Scientist: The target is an ABM domain-containing protein from Actinomycetota.

Target sequence: MAEQAASERAVNDIELAIVTMRFDAADAAALLAVLAKYVVLTRMEQGCRNIDLCASVTHPGRYLLIQKWASGEAQRAHFDSAGMVEMATACTGLLAAPPDIDLWDGPSAHDLR

Starting minibinder: MTKREELREAIRAAKEEGNDFLIIMGLYRYFRVAESEAQIQEVYDFAKEEGLDDSQTLDRVLKIM

The two are predicted to dock like this:
Amino acid sequence: MAEQAASERAVNDIELAIVTMRFDAADAAALLAVLAKYVVLTRMEQGCRNIDLCASVTHPGRYLLIQKWASGEAQRAHFDSAGMVEMATACTGLLAAPPDIDLWDGPSAHDLR
Amino acid sequence: MTKREELREAIRAAKEEGNDFLIIMGLYRYFRVAESEAQIQEVYDFAKEEGLDDSQTLDRVLKIM
């Protein structure tokens, strides 16, 4: 249960990797289609605990992906994956700016499967 | 073709497309496969040669290492 995450404070909390990716669209409908496909495919990857696609309510055309990975190793394997390359390639011409990608440790995150 | 050569070619292709997202991910992967300080220096040298060594690009790559 959630007790395992707390009892594994340094190791398992550090292993739980959260990624955020923020996109500013040049072509919002096309970008949304690309990101929606990426979400469906990424949810099927081993080590993906969750991925959510959010649309900003205050900045039209801005989207946020929030990804939770079982470990830093799983997160790094995903960044090396064909699925990531395919999504980044599909974004050609769809972004107004380089995406903002950031990594987070998830000390309060719980994975209740 | 070696993995490192493939990564350099992929980054050049991304640059030709003007795809900054793919450039960032390509440089990330090129850094990730480096096994020595000399190979890390090769990534920096490559970025400089290709005009991809501006501070914003490198900052975006290095913060997700």

The structures and binding effects discussed here are computed predictions rather than measurements.

What do the binder mutations Phe21Lys and Arg60Leu do?

Colleague: They are predicted to be very harmful, leaving no reliable pose. The binder's Phe21 normally sits among the target's Phe23, Met87, Ala88, Cys91, Leu95, Pro99 and Ile101, a greasy pocket that probably suits charged lysine poorly. Arg60, which rests on target Pro98, changes too, so the blame may be shared.

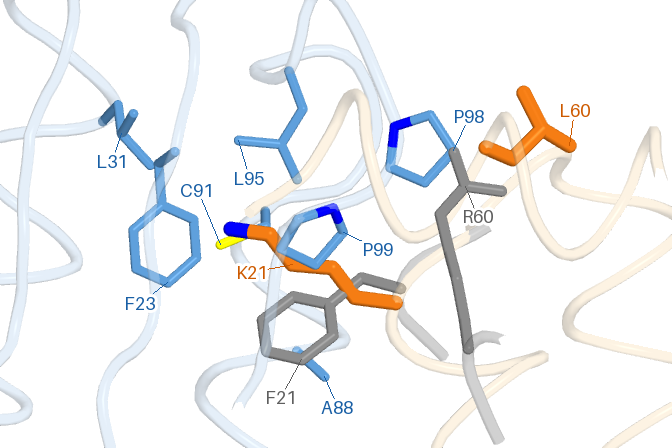
Phe21Lys and Arg60Leu laid onto the earlier pose near target Phe23, Leu95 and Pro98, with old side chains gray, new ones orange and target residues blue. Each close-up shows one of several predicted models, with close polar atoms joined by dashes; only those that persist from model to model count as bonds in the text.

Scientist: What about Glu17His, Leu22Ile, Arg60Glu and Ile64Arg?

Colleague: Predicted binding is sharply reduced, and the binder's placement becomes uncertain. In the baseline, Leu22 lies against target Ala88 and Thr89, and Ile64 against target Phe79, Ile101 and Leu103. Putting arginine on that hydrophobic patch is one plausible cause.

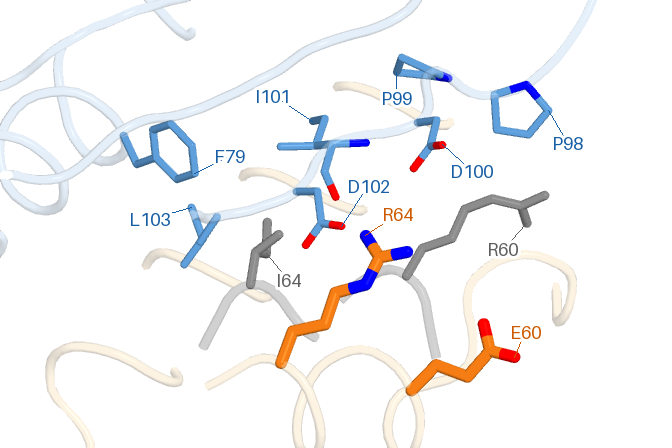
Ile64Arg and Arg60Glu laid onto the earlier pose, near target Phe79, Pro98, Ile101 and Leu103.

Scientist: And Glu17Ala with Ala38Glu?

Colleague: This pair is predicted to be helpful and becomes the baseline. Position 17, in the binder's first helix, only grazes target Thr92 before and after, while position 38, in the third, has no lasting target contact. The contacts don't explain the gain.

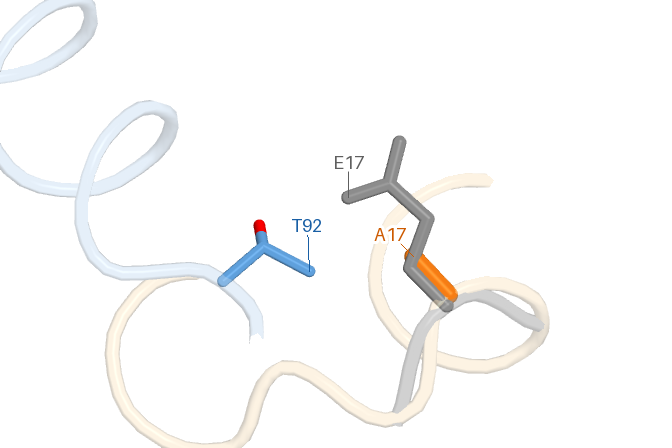
Glu17Ala beside target Thr92.

Scientist: How do Leu22Phe and Ile64Val fare?

Colleague: Predicted binding is greatly reduced, with no dependable pose. Both positions stay hydrophobic, so shape may matter: phenylalanine could crowd target Ala88 and Thr89, while the shorter valine could fall short of target Phe79, Ile101 and Leu103.

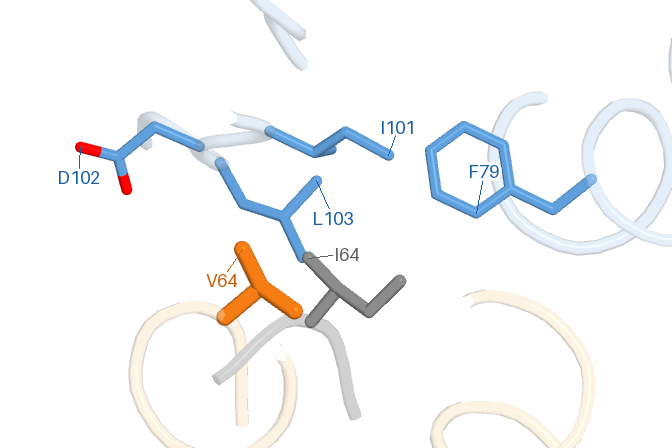
Ile64Val near target Phe79, Ile101 and Leu103.

Scientist: Suppose we make Ile23Val and Arg60Phe.

Colleague: That step is predicted to be very harmful. Binder position 23 stays clear of the target. Position 60, in the fourth helix, trades target Pro98 for Phe79, Ile101 and Leu103. Those are the baseline partners of the binder's Ile64, so the ring may compete with it, though that is only an inference.

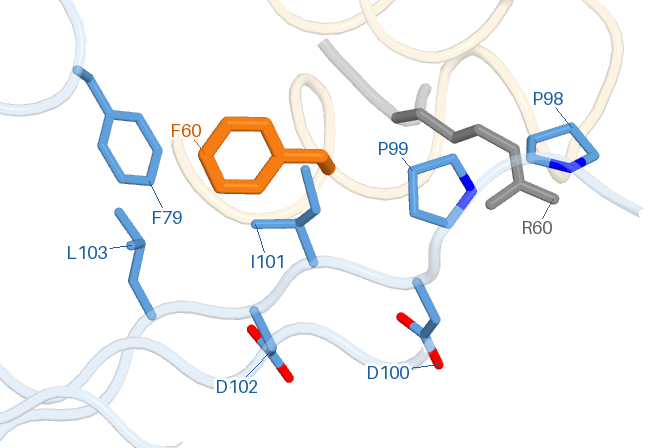
Arg60Phe with target Phe79, Pro98, Ile101 and Leu103.

Scientist: What if Arg60Phe comes with Asp54Asn instead?

Colleague: Again, predicted binding is much reduced. Position 54, in a binder loop, makes no steady target contact either way, and Phe60 now rests only on target Ile101. The two steps share Arg60Phe, which casts suspicion on it, but the contacts offer no clear cause.

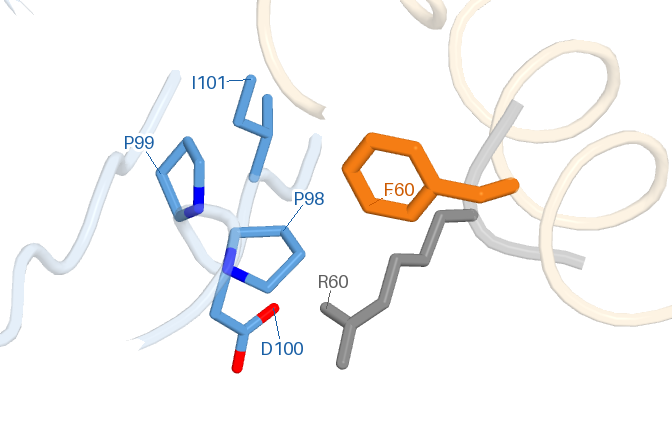
Arg60Phe near target Pro98 and Ile101.

Scientist: What happens with Asp20Tyr, Phe21Val, Arg32Tyr and Ile64Phe?

Colleague: Together they are predicted to be severely harmful, and no convincing pose emerges. Valine probably underfills the pocket that holds the binder's Phe21. The step also disturbs Asp20 on target Pro98, Ile64 on its hydrophobic patch and Arg32 beside target Arg76. Any relief from separating those positive charges is not enough.

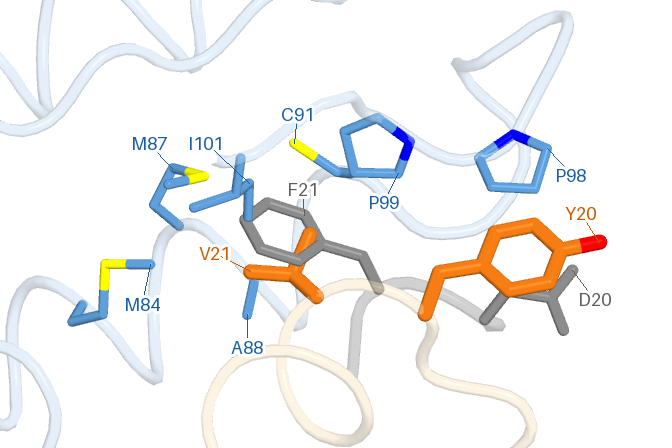
Phe21Val and Asp20Tyr near target Met87, Ala88, Cys91 and Pro98.

Scientist: And Ile23Val, Gly26Leu, Asp54Asn and Arg60Phe together?

Colleague: Predicted binding is improved, making this the baseline. Gly26, in the binder's second helix, had no steady target contact, whereas leucine reaches target Val85. Along that helix, Tyr28 gains contact with target Asp80, and Arg29 hydrogen-bonds to the backbone of target Asp80 and Ser81. Phe60 lies on target Ile101, while the binder's Lys63 loses its salt bridges to target Asp100 and Asp102.

Gly26Leu is the only mutation absent from both earlier Arg60Phe steps, so it is the likeliest contributor, although it never appears alone. Leucine adds hydrophobic contact and generally supports a helix better than glycine.

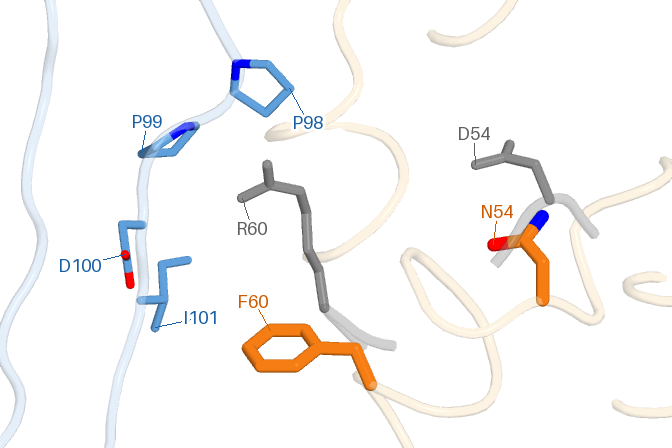
Arg60Phe and Asp54Asn, with target Pro98, Pro99, Asp100 and Ile101.

Scientist: What comes of Phe21Tyr with Arg32Asn?

Colleague: The pair is predicted to be very harmful, with no trustworthy pose. Tyrosine brings a hydroxyl into the nonpolar pocket, where it may lack a partner. Asparagine also gives up the salt bridge that the binder's Arg32 now makes with target Asp80. Either could be responsible.

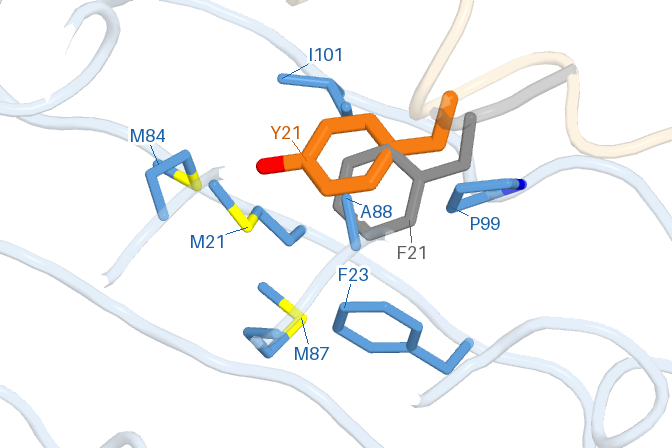
Phe21Tyr near target Met21, Phe23, Met87 and Pro99.

Scientist: How about Leu26Phe and Phe60Asn?

Colleague: Predicted binding is greatly reduced. Phe26 still meets target Val85, but Asn60 leaves target Ile101 and only brushes Pro99. The binder's Tyr28 loses target Asp80, although Lys63 regains its salt bridge to target Asp100 and Ile64 picks up Ile101. The bulkier ring at 26 may unsettle the second helix, but its effect can't be separated from that of Asn60.

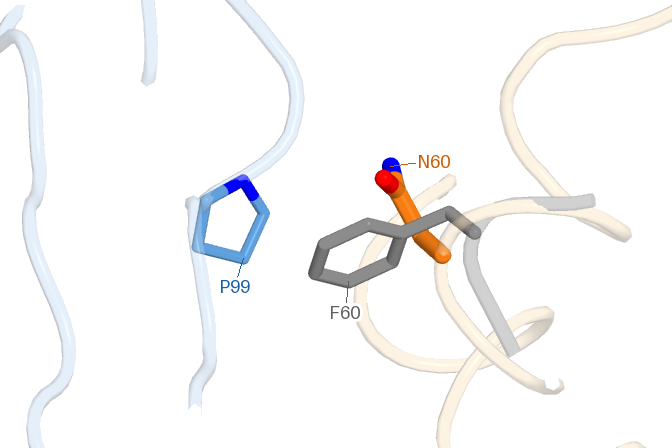
Phe60Asn near target Pro99, with the old binder laid onto the new pose.

Scientist: And Asn19Glu with Tyr28Asp?

Colleague: These are predicted to be highly harmful, leaving the pose unresolved. Asn19, in the loop before the binder's second helix, hydrogen-bonds to target Thr92 and the backbone of Ala88. Glutamate's side chain can't donate such bonds. Aspartate at 28 removes a ring from target Phe79 and likely puts negative charge beside target Asp80.

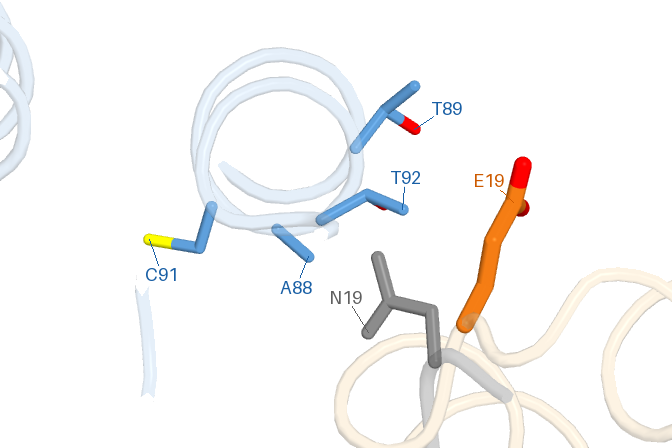
Asn19Glu near target Ala88, Thr89, Cys91 and Thr92.

Scientist: What do Gln56Gly and Thr57Ile do?

Colleague: They are predicted to be helpful, and the baseline takes both. Neither position holds a target contact before or after, and the binder's Ile64 even loses target Leu103. They sit where a loop enters the fourth helix, so an effect on the binder's own shape is possible, but the contacts give no explanation.

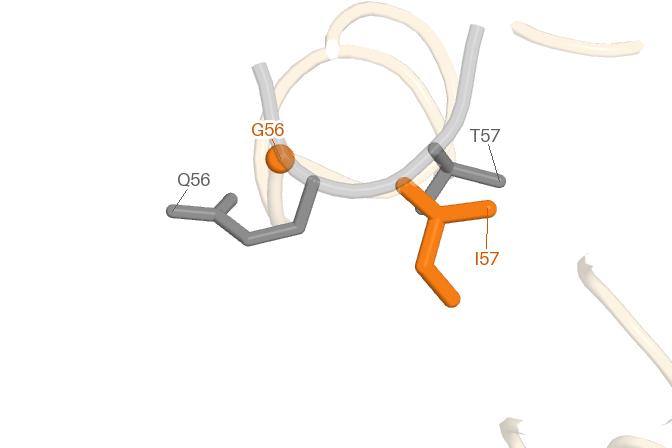
Gln56Gly and Thr57Ile, with no target residue close enough to be drawn.

Scientist: What about Ala17His and Asn19Arg?

Colleague: Predicted binding is markedly reduced. His17 loses the faint touch on target Thr92. Arg19 still lies against Thr92, but the hydrogen bonds to it and to target Ala88 are gone, and the binder's Phe21 loses target Met21. New contacts elsewhere, including a salt bridge from Arg32 to target Glu73, don't compensate. This suggests that asparagine's short reach helps position the loop.

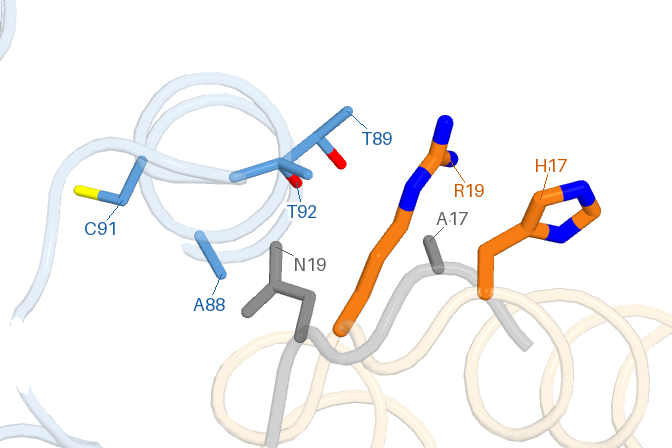
Asn19Arg and Ala17His near target Ala88 and Thr92.

Scientist: Take Asn19Leu, Phe21Trp, Leu22Pro and Phe60Leu.

Colleague: The combination is predicted to be very harmful, and the binder finds no reliable placement. Leucine can't make Asn19's side-chain hydrogen bonds, tryptophan may overfill the pocket, and proline may distort the helix facing target Ala88 and Thr89. Phe60's contact with target Ile101 is at stake too, so no single cause stands out.

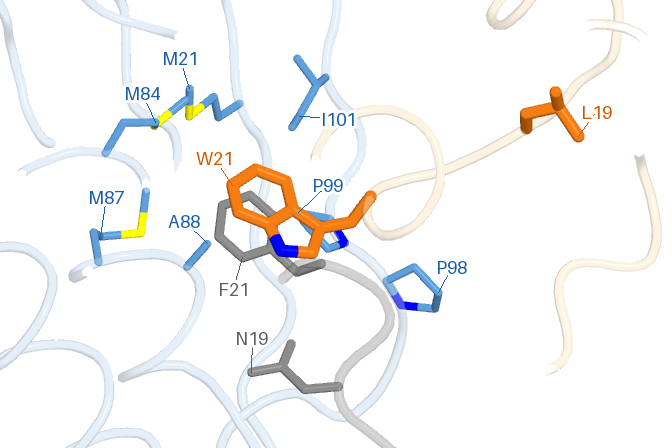
Phe21Trp and Asn19Leu near target Met21, Met87, Ala88 and Pro99.

Scientist: How do Ala17Glu and Ile57Tyr turn out?

Colleague: Predicted binding is reduced, though less drastically. Glu17 skims target Thr92 just as alanine does, and Tyr57 gains only a light touch on target Pro98. Both positions changed in earlier helpful steps, but these marginal contacts don't account for the loss.

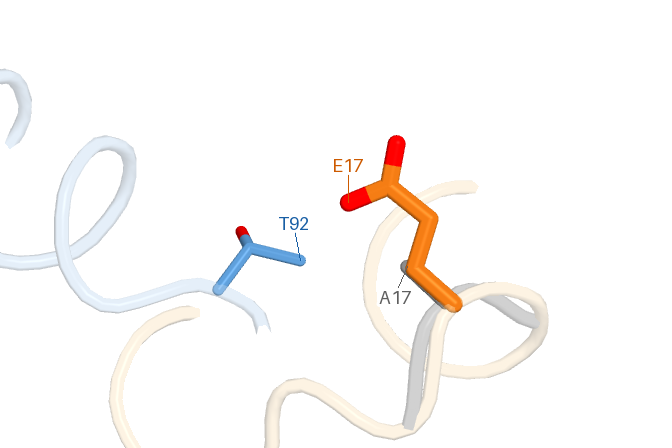
Ala17Glu beside target Thr92.

Scientist: And Ala13Glu with Phe60Arg?

Colleague: This step is predicted to be harmless, with about the same result, and the baseline stays. Binder position 13 remains off the interface. Arg60 gives up target Ile101 and just grazes Pro98 and Pro99, while the binder's Ile64 picks up target Ile101 and Leu103, perhaps compensating. The ring at 60 therefore looks dispensable here.

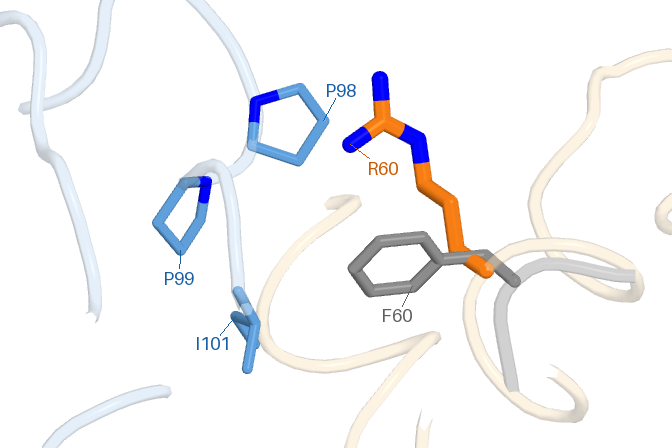
Phe60Arg near target Pro98, Pro99 and Ile101.

Scientist: What about Ala17Ile and Phe21Ile?

Colleague: They are predicted to be strongly harmful, with no settled pose. The binder's Ala17 hardly meets target Thr92, so the pocket is the likelier problem. Isoleucine is hydrophobic, but probably can't span from target Phe23 to Leu95 and Pro99 as the flat ring does.

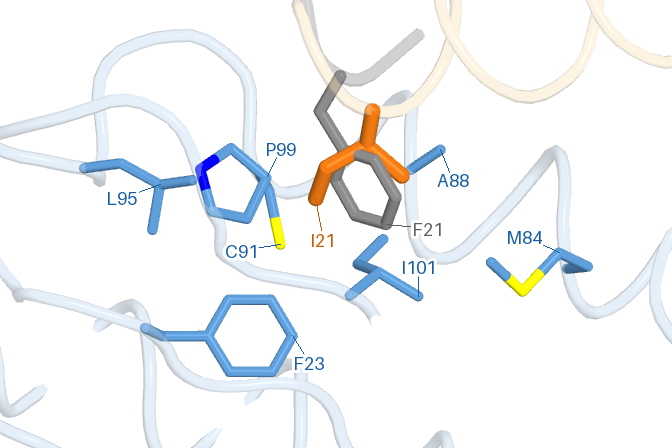
Phe21Ile near target Phe23, Cys91, Leu95 and Pro99.

Scientist: And Phe21Gln with Leu22Gly?

Colleague: Predicted binding is heavily reduced, again without a credible pose. Glutamine offers a polar group to the hydrophobic pocket, and glycine removes the side chain covering target Ala88 and Thr89. Both plausibly loosen the start of the second helix.

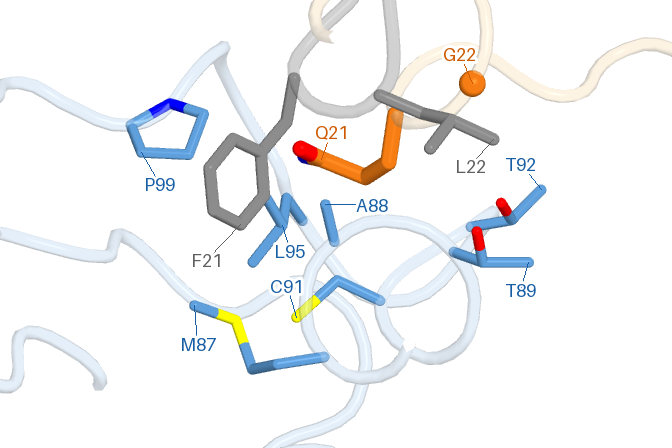
Phe21Gln and Leu22Gly near target Met87, Ala88, Thr89 and Leu95.

Scientist: Which design comes out best overall?

Colleague: The baseline carrying Glu17Ala, Ile23Val, Gly26Leu, Ala38Glu, Asp54Asn, Gln56Gly, Thr57Ile and Arg60Phe. Its predicted binding is greatly improved over the start, and its interface is modelled with confidence.

Final sequence: MTKREELREAIRAAKEAGNDFLVIMLLYRYFRVAESEEQIQEVYDFAKEEGLDNSGILDFVLKIM

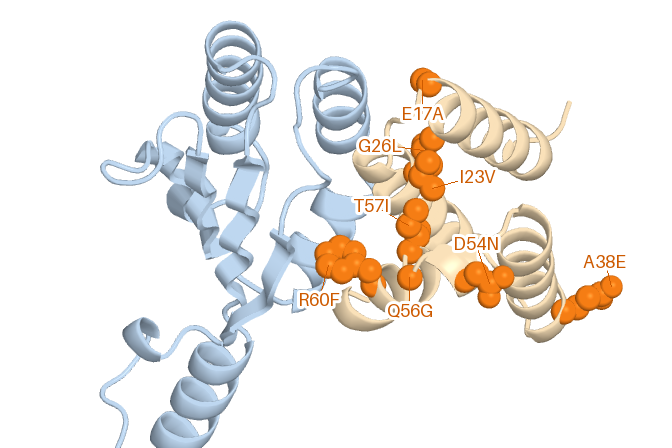
The whole final complex, with the target pale blue, the binder pale orange and side chains that differ from the start as orange spheres.

Scientist: So what does this target want from a binder?

Colleague: The predictions favor a hydrophobic second helix with polar anchors at its ends, though every step combines mutations, so individual roles are inferred.

At the center is the binder's Phe21, in the pocket formed by target Met21, Phe23, Met87, Ala88, Cys91, Leu95 and Pro99. Every variant replacing it fares far worse, whether the substitute is smaller, larger, polar or charged. Nearby, the predictions favor medium-sized hydrophobic side chains: Leu22 on target Ala88 and Thr89, Met25 on target Phe79 and Met84, and Leu26 on target Val85. The binder's Tyr28 and Ile64 also cover target Phe79.

For anchors, they favor Asn19 hydrogen-bonding to target Ala88 and Thr92, and Arg29 and Arg32 pairing with target Asp80. Binder position 60 depends on context, accepting phenylalanine or arginine once Leu26 is present.

The things to avoid are charge on the hydrophobic patches, losing Asn19's hydrogen bonds, and reshaping positions 21, 22 or 64, even with another hydrophobic residue.